Interviewer: This site lies on helices where greasy side chains sit among polar and charged ones. How can a binder cover the former without stranding the latter away from water?

Designer: That is the problem for this nanobody, whose target is a DUF305 domain-containing protein from Pseudomonadota. Every structure and binding outcome here comes from computation, not experiment.

Interviewer: The target sequence is MSDVNYMRAMIPHHSIAVLTSIQAHIRDPRVRELADDSIEAQVREIAQMKRLIAELEQNPPPQLHPTCLHGCALNQLNGLRSGT

The starting nanobody is QVQLQESGGGLVQAGGSLRLSCAASGSISSLYVDGWYRQAPGKEREFVAGILDDGTTHYADSVKGRFTISRDNAKNTVYLQMNSLKPEDTAVYYCAVVDLLKLLQARSSLSAYVYWGQGTQVTVSS

A model of the two together, with the target as the first chain:
């Protein structure tokens, strides 16, 4: 499943950014704020991708069919699949 | 609170091997990363290797192929196996844990949620 493979590839890239940011010696407070915001966003994305992988592996997406947007017995349609 | 204790450092000849251990006590959330960092005299602390809670690993280019990070969850311990050691590897080695869930909840700077060990000296003689 390409969706899961994409996220499985992206999680390591985000994780290394977190780990390497610890070694950064940032002196300008404006740059530090940008770096902190960027890391927080990447950590949020890691959590989101882990959640989506778990959902997709338990509930594989239906095969998308152009004529079956509403009349199929699907528990979801094209769009958000995030859990709450 | 997490407390980290490194061990396994020492003096070794070039080409030799050492295994560092980082024992953790306390509780960590379900979303975290572990890492090893090193600081040579007069240099800034640099990333060496990291391992995610799902076992995915990362390495700095300078150590890739020579060092291996691993985790024993039953012992709450992270290891760094260092092979083919070079004089350039001489440094104080620190383990660190980043509690990513706390970082998201508190919206504080990353450094506030990094837990560091006290460090263990590794010296590689030529």
């Amino acid at each position: 499943m390409s969706d899961v493979n994409y996220m499985r590839a992206m999680i390591p890239h985000h994780s290394i950014a977190v780990l390497t940011s610890i070694q950064a010696h940032i002196r300008d407070p404006r740059v530090r704020e940008l770096a902190d915001d960027s890391i927080e966003a990447q950590v949020r994305e890691i959590a989101q991708m882990k959640r989506l992988i778990a959902e997709l592996e338990q509930n594989p997406p239906p095969q998308l069919h152009p004529t079956c947007l509403h009349g199929c017995a699907l528990n979801q349609l094209n769009g958000l699949r995030s859990g709450t | 609170q997490v407390q980290l204790q490194e061990s396994g450092g020492g003096l070794v000849q070039a080409g030799g091997s050492l295994r560092l251990s980082c024992a953790a006590s306390g509780s960590i959330s379900s979303l975290y990363v572990d890492g090893w960092y090193r600081q040579a005299p007069g240099k800034e602390r640099e990333f060496v290797a990291g391992i995610l809670d799902d076992g995915t690993t990362h390495y700095a280019d300078s150590v890739k192929g020579r060092f291996t990070i691993s985790r024993d969850n039953a012992k709450n311990t992270v290891y760094l196996q260092m092979n083919s050691l070079k004089p350039e590897d001489t440094a104080v080695y620190y383990c660190a844990v980043v509690d990513l869930l706390k970082l998201l909840q508190a919206r504080s700077s990353l450094s506030a949620y990094v837990y560091w060990g006290q460090g263990t000296q590794v010296t590689v003689s030529s």

Numbering is sequential along each chain, with no antibody scheme. Each round changes the parent sequence, meaning the best binder so far. What would you expect Asp34Asn, in CDR1, to do to binding?

Designer: Probably nothing, by the prediction. Either side chain only grazes the target's Leu19, so the charge seems to matter little here. The parent stays.

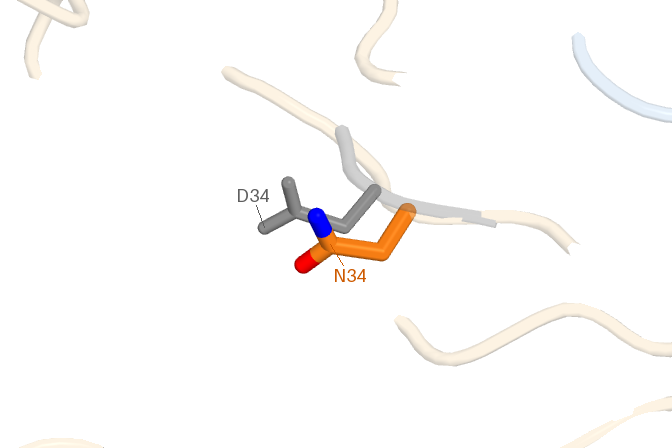
Asp34Asn, with no target residue near enough to draw; close-ups show old side chains gray, new ones orange and target residues blue. These views use one predicted model apiece and draw its polar contacts as dashes; the text counts only contacts that most of the models share.

Interviewer: Would Leu52Trp in CDR2, with Val98Ile in CDR3, be worth keeping?

Designer: Yes, predicted binding improves, and both enter the parent. Leucine rests against the target's Ser15, while the broader tryptophan also reaches Val18 and Ile46. Isoleucine settles against the target's Ile22, which valine hardly reaches. The binder's Asp54 also gains a salt bridge to the target's Lys50. Fuller hydrophobic coverage may explain the gain, though this round cannot divide the credit.

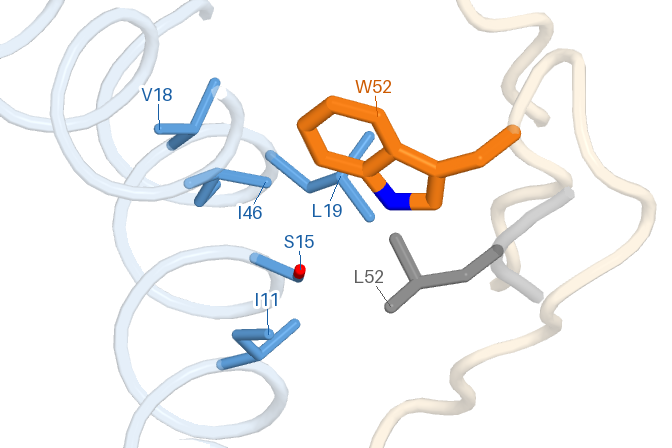
Leu52Trp beside target Ile11, Ser15, Val18, Leu19 and Ile46.

Interviewer: Does Leu103Gln with Leu110Ile, both in CDR3, raise, lower or preserve binding?

Designer: It lowers predicted binding, so neither is kept. Glutamine gives up most of leucine's packing on the target's Glu40 and Val43. Ile110 keeps the target's Ile22 and adds Ile39, but the binder's Arg107 loses its salt bridge to the target's Asp37. Either swap could be responsible.

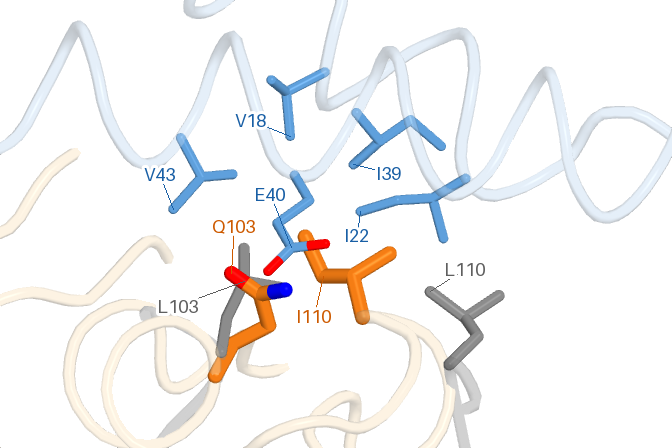
Leu103Gln and Leu110Ile near target Ile22, Ile39, Glu40 and Val43, with the old binder laid onto the new pose.

Interviewer: Does binding survive Ser109Pro, in CDR3, intact?

Designer: Yes, it is predicted to be about the same. Serine and proline both just brush the target's Asp36, and the binder's Arg107 stops packing on the target's Glu40 at no evident cost. The parent keeps serine.

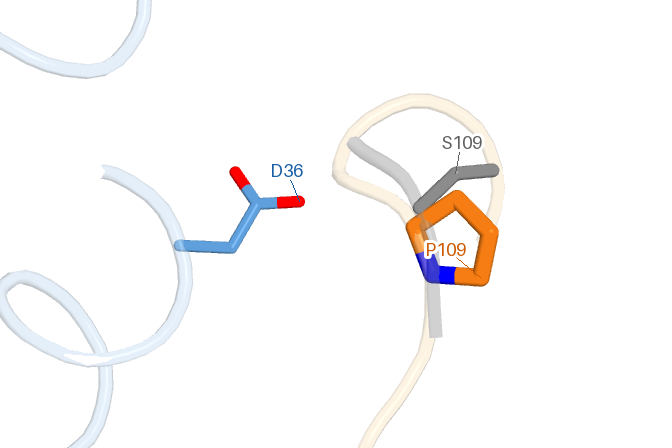
Ser109Pro beside target Asp36.

Interviewer: With His58Phe in CDR2 and Leu101Gly in CDR3, is binding tighter or looser?

Designer: Tighter in the prediction, and both are carried forward. Phenylalanine covers the same target residues as histidine: Pro12, Ser15, Ile16 and Leu19. A nonpolar ring plausibly suits that mostly greasy patch better. The binder's Trp52 gains a hydrogen bond to the target's Ser15 while letting go of Val18. Position 101 has no steady contact either way, but glycine could alter the loop, so neither swap gets sole credit.

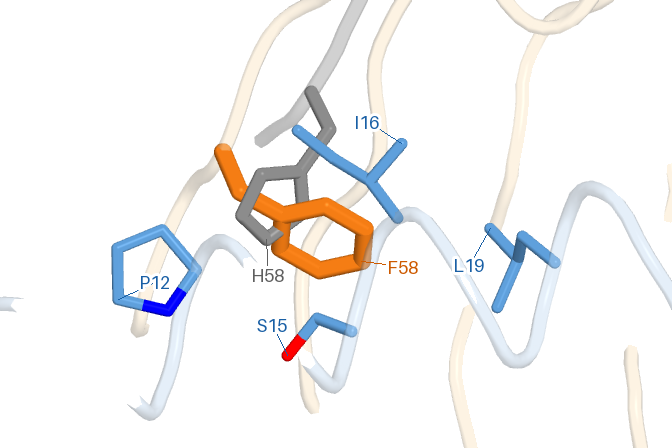
His58Phe against target Pro12, Ser15, Ile16 and Leu19.

Interviewer: What should Thr56Ser, in CDR2, do?

Designer: Probably nothing; computed binding hardly moves. Both residues only skim the target's Lys50, so threonine's extra methyl appears to contribute little. The parent is unchanged.

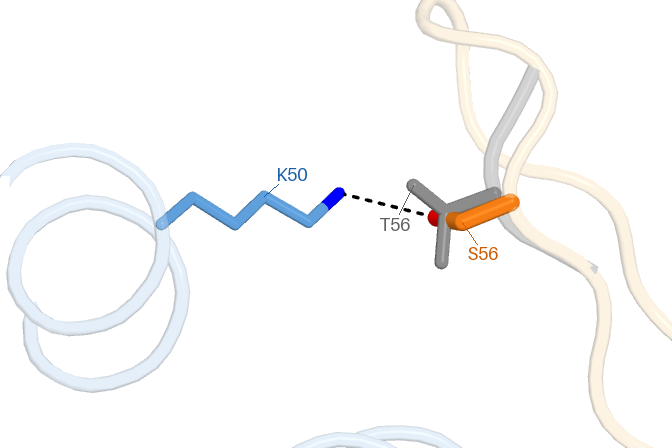
Thr56Ser beside target Lys50.

Interviewer: Would Ile98His with Leu104Val, in CDR3, be worth adopting?

Designer: No, predicted binding declines. Histidine keeps the packing on the target's Leu19 and Ile22 and adds a hydrogen bond to Gln23. However, the binder's framework Tyr37 loses both its packing and its hydrogen bond with the target's Leu19. The shorter Val104 gives up packing on the target's Val43 and Arg44, along with a backbone hydrogen bond to Arg44. The new bond apparently cannot repay those losses.

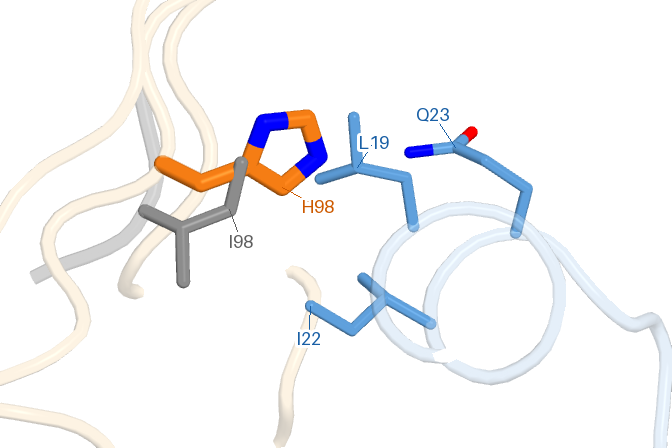
Ile98His among target Leu19, Ile22 and Gln23.

Interviewer: Does Phe58Trp raise, lower or preserve binding?

Designer: It lowers it sharply in the prediction, so phenylalanine stays. Tryptophan keeps the old contacts, reaches the target's Ile11 and hydrogen-bonds to Ser15, while the binder's Arg45 loses a backbone hydrogen bond to the target's Gln23. These contacts don't explain so large a drop. The bigger ring may simply fit badly.

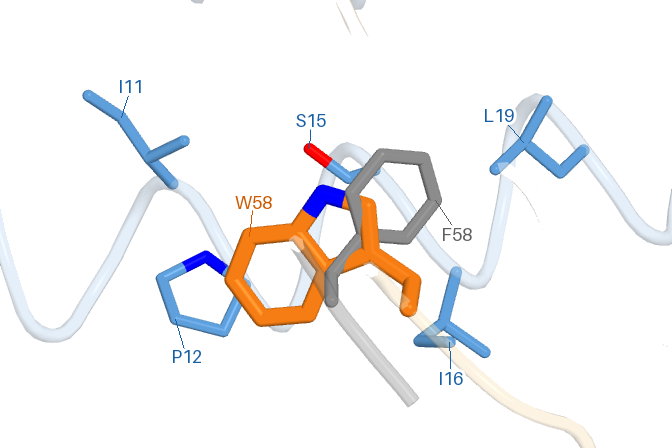
Phe58Trp against target Ile11, Pro12, Ser15, Ile16 and Leu19.

Interviewer: Does binding survive Gly50Tyr in CDR2, with Leu104His and Val114Ala in CDR3?

Designer: No, it is predicted to weaken greatly, and the parent stands. The variant has no reliable placement, so its contacts are unknown. In the parent, Gly50 lies near the target's Leu19, Leu104 meets Val43 and Arg44, and Val114 covers Ile22. Crowding by tyrosine or lost hydrophobic packing are possible causes.

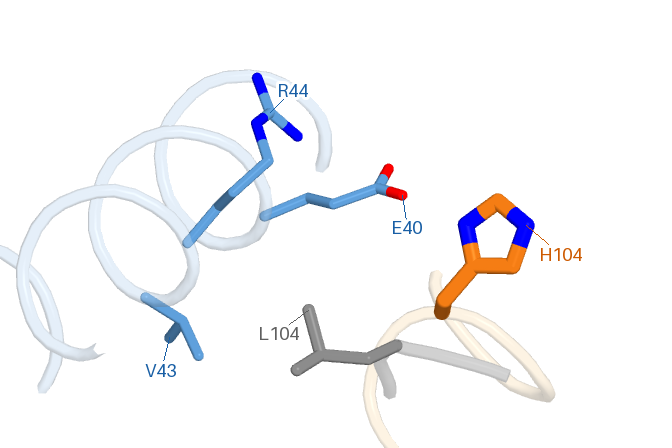
Leu104His with target Glu40, Val43 and Arg44.

Interviewer: Does the Leu103Asn variant bind more tightly or more loosely?

Designer: More tightly, by the prediction, and it becomes the parent. Yet asparagine makes no steady contact where leucine packs on the target's Glu40 and Val43, and the binder's Arg45 loses its backbone hydrogen bond to the target's Gln23. The contacts don't account for the gain. It does suggest that leucine's packing here is dispensable, which cautions against blaming that loss for the earlier glutamine result.

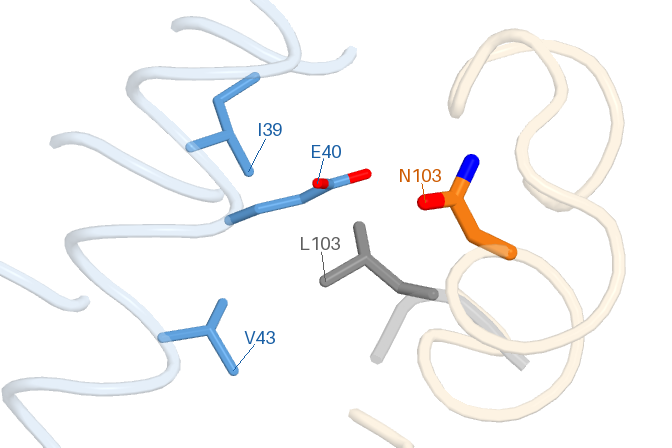
Leu103Asn near target Ile39, Glu40 and Val43.

Interviewer: What do you expect from Phe58Trp, Leu104Arg and Val114Lys together?

Designer: Much weaker predicted binding, so none is kept. No trustworthy pose emerges. The parent's Leu104 rests on the target's Glu40 and its Val114 on Ile22, a greasy partner that seems ill suited to lysine. But tryptophan at 58 is already costly alone, so the charged swaps cannot be judged separately.

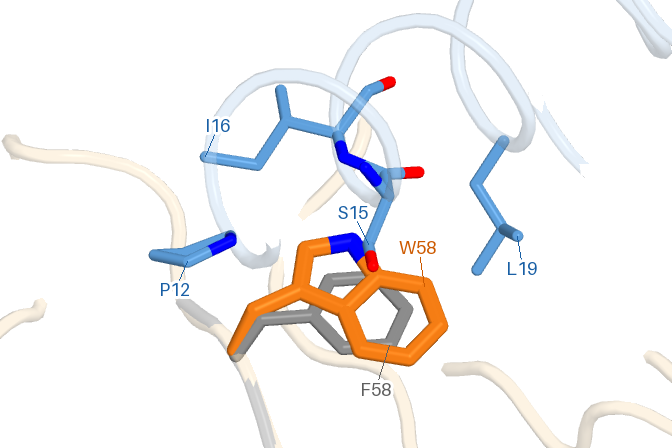
Phe58Trp near target Pro12, Ser15, Ile16 and Leu19, with the variant laid onto the earlier design's pose.

Interviewer: Would Trp52Leu be worth keeping?

Designer: No, modelled binding declines. Tryptophan packs on the target's Ser15 and Ile46 and hydrogen-bonds to Ser15. Leucine, smaller and with no side-chain donor, only grazes them. The binder's Leu31 and Asp53 pick up the target's Lys50, evidently without making up the difference. This swap isolates position 52 and supports keeping tryptophan.

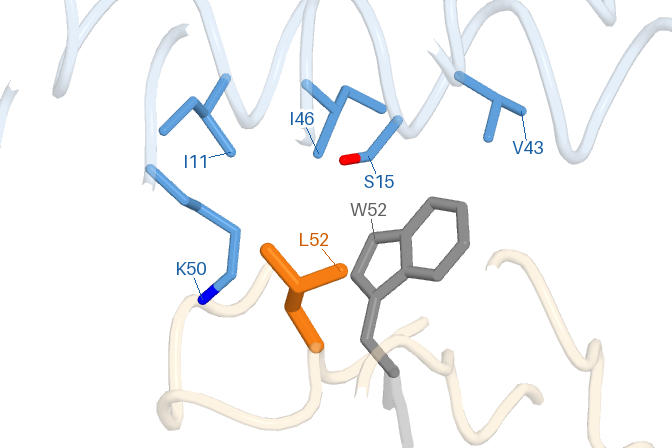
Trp52Leu among target Ile11, Ser15, Val43, Ile46 and Lys50.

Interviewer: Does Leu110Lys raise, lower or preserve binding?

Designer: It lowers it in the prediction, and leucine stays. Leu110 lies against the target's Ile22, Asp36 and Ile39, with a backbone hydrogen bond to Asp36. Lysine holds none of these steadily, despite the nearby acid. Its charge probably favors water over a place between isoleucines.

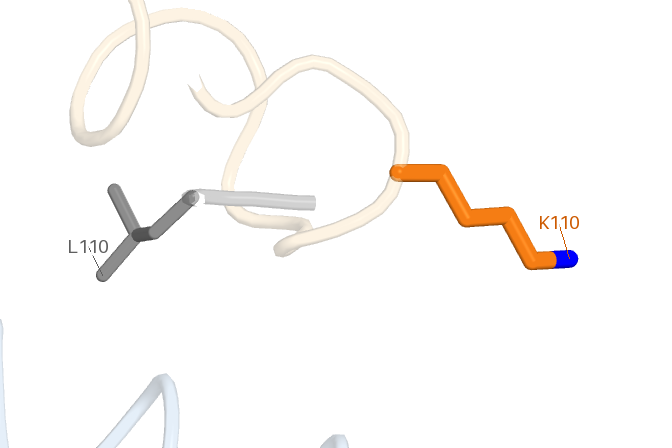
Leu110Lys, with the old binder laid onto the new pose and no target residue near enough to draw.

Interviewer: Does binding survive Asn103Leu, Leu104Pro and Ser109Pro together?

Designer: Yes, and it is predicted to improve, making this the parent. Leu103 again packs on the target's Glu40 and Val43, while Pro104 gives up leucine's contact with Glu40. Pro109 now rests on the target's Arg32, which serine only brushes, and the binder's Ser108 gains a hydrogen bond to the target's Asp36. Prolines restrict the backbone and may steady CDR3. Since Ser109Pro alone is neutral earlier and asparagine beats leucine at 103, the benefit seems to depend on context.

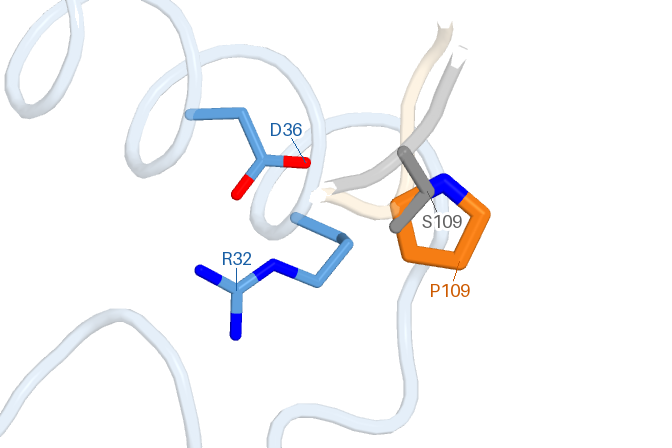
Ser109Pro beside target Arg32 and Asp36.

Interviewer: With Asp54Glu, Thr56Ile and Pro109Ile, is binding tighter or looser?

Designer: Far looser in the prediction, so the parent holds. Glutamate keeps the salt bridge to the target's Lys50, and Ile56 gains packing on the target's Ile11 and Pro12. But Ile109 leaves the target's Arg32, and the binder's Ser108 and Arg45 lose hydrogen bonds to the target's Asp36 and Gln23, respectively. A disturbed CDR3 could contribute, though no swap is isolated.

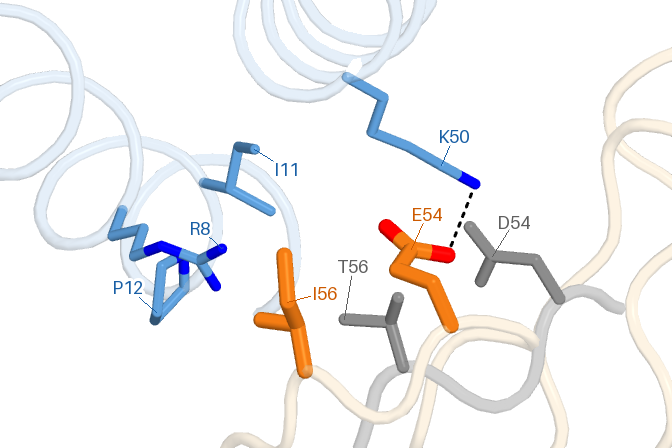
Asp54Glu and Thr56Ile near target Arg8, Ile11, Pro12 and Lys50.

Interviewer: What would Asp54Asn with Ile98Leu do?

Designer: Weaken predicted binding greatly, so both are dropped. Neutral asparagine still touches the target's Lys50 but cannot form the salt bridge. Leucine, branched differently from isoleucine, keeps the target's Ile22 and loses Leu19. The whole pose shifts, and the binder's Arg45, Ser108 and Pro109 lose their partners. Either charge or shape could be behind it.

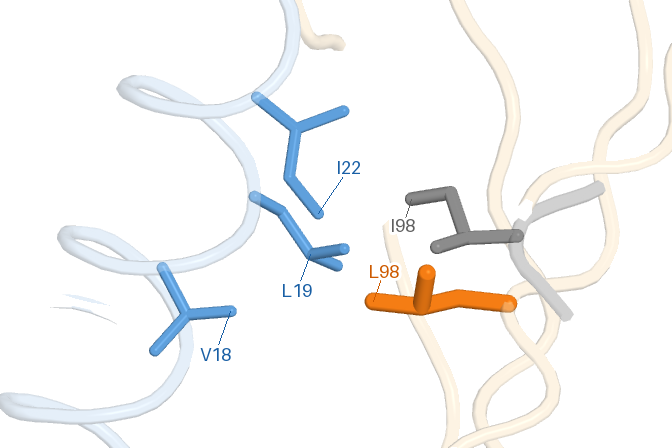
Ile98Leu beside target Val18, Leu19 and Ile22.

Interviewer: Would Phe58Tyr, Leu103Lys and Ser108Gly be worth adopting?

Designer: No, computed binding falls steeply. Tyrosine covers the same patch as phenylalanine, and Lys103 trades packing on the target's Val43 for a salt bridge to Glu40. Gly108 loses serine's hydrogen bond to the target's Asp36, while the binder's Trp52 and Arg45 lose theirs to the target's Ser15 and Gln23. The added charge pair seems to be outweighed, but the blame cannot be assigned.

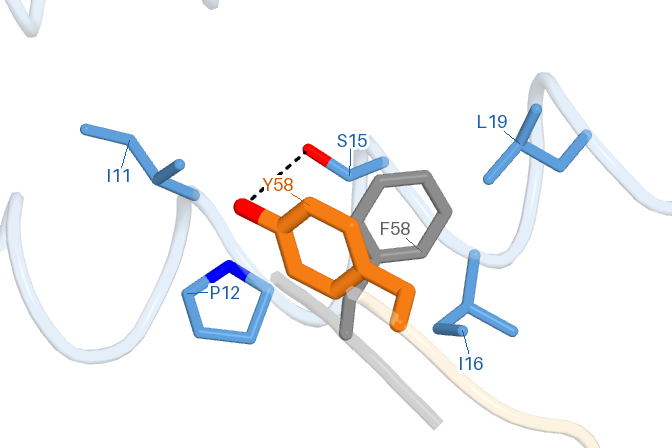
Phe58Tyr against target Ile11, Pro12, Ser15, Ile16 and Leu19.

Interviewer: Do Val33Phe in CDR1, Leu110His and Val114Ile raise, lower or preserve binding?

Designer: They lower it greatly in the prediction and are not kept. The variant has no dependable pose. In the parent, Val33 packs on the target's Leu19, and Leu110 and Val114 both meet Ile22. Extra bulk, or histidine's polarity, may upset that fit.

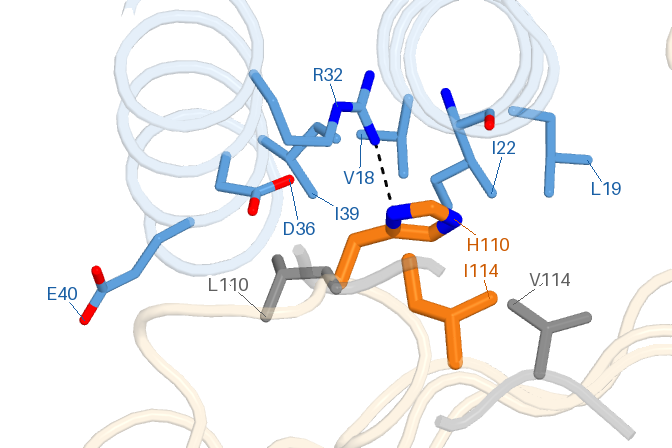
Leu110His and Val114Ile near target Leu19, Ile22, Asp36 and Ile39.

Interviewer: Which design is best overall?

Designer: The parent from the round combining Asn103Leu, Leu104Pro and Ser109Pro. It is predicted to bind far better than the start, with a confidently modelled interface. Its net changes are Leu52Trp, His58Phe, Val98Ile, Leu101Gly, Leu104Pro and Ser109Pro.

Its sequence is QVQLQESGGGLVQAGGSLRLSCAASGSISSLYVDGWYRQAPGKEREFVAGIWDDGTTFYADSVKGRFTISRDNAKNTVYLQMNSLKPEDTAVYYCAVIDLGKLPQARSPLSAYVYWGQGTQVTVSS

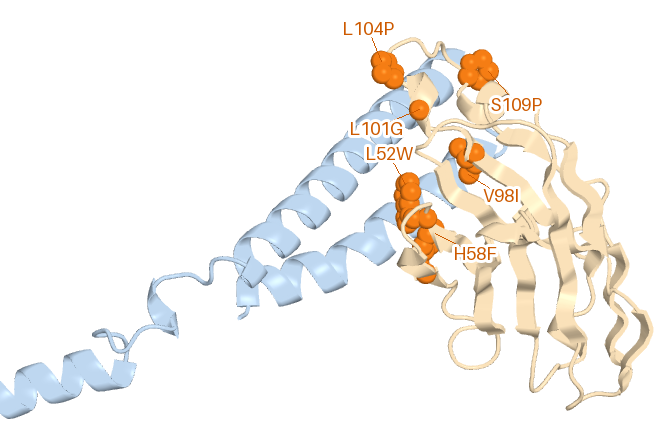
The final complex, with the target pale blue, the binder pale orange and side chains that differ from the start as orange spheres.

Interviewer: What does this target want from a binder?

Designer: The predictions favor closely fitted hydrophobic cover over the target's Ile16, Leu19 and Ile22, supplied by the binder's Val33, Tyr37, Phe47, Phe58, Ile98, Leu110 and Val114. Single swaps give the clearest preferences: tryptophan over leucine at 52, phenylalanine over tryptophan at 58, and leucine over lysine at 110.

The favored design also pairs polar groups, with binder Asp54 meeting target Lys50, Ser108 meeting Asp36, and Arg45 meeting Gln23. Its CDR3 has prolines at 104 and 109, supported only in combination, and the best residue at 103 seems to depend on its neighbors.

The predictions argue against an oversized ring at 58, a positive charge at 110, and changing several fitted hydrophobic positions at once. They also caution against trusting a new hydrogen bond or salt bridge by itself, since several variants gain one and are still predicted to bind less well.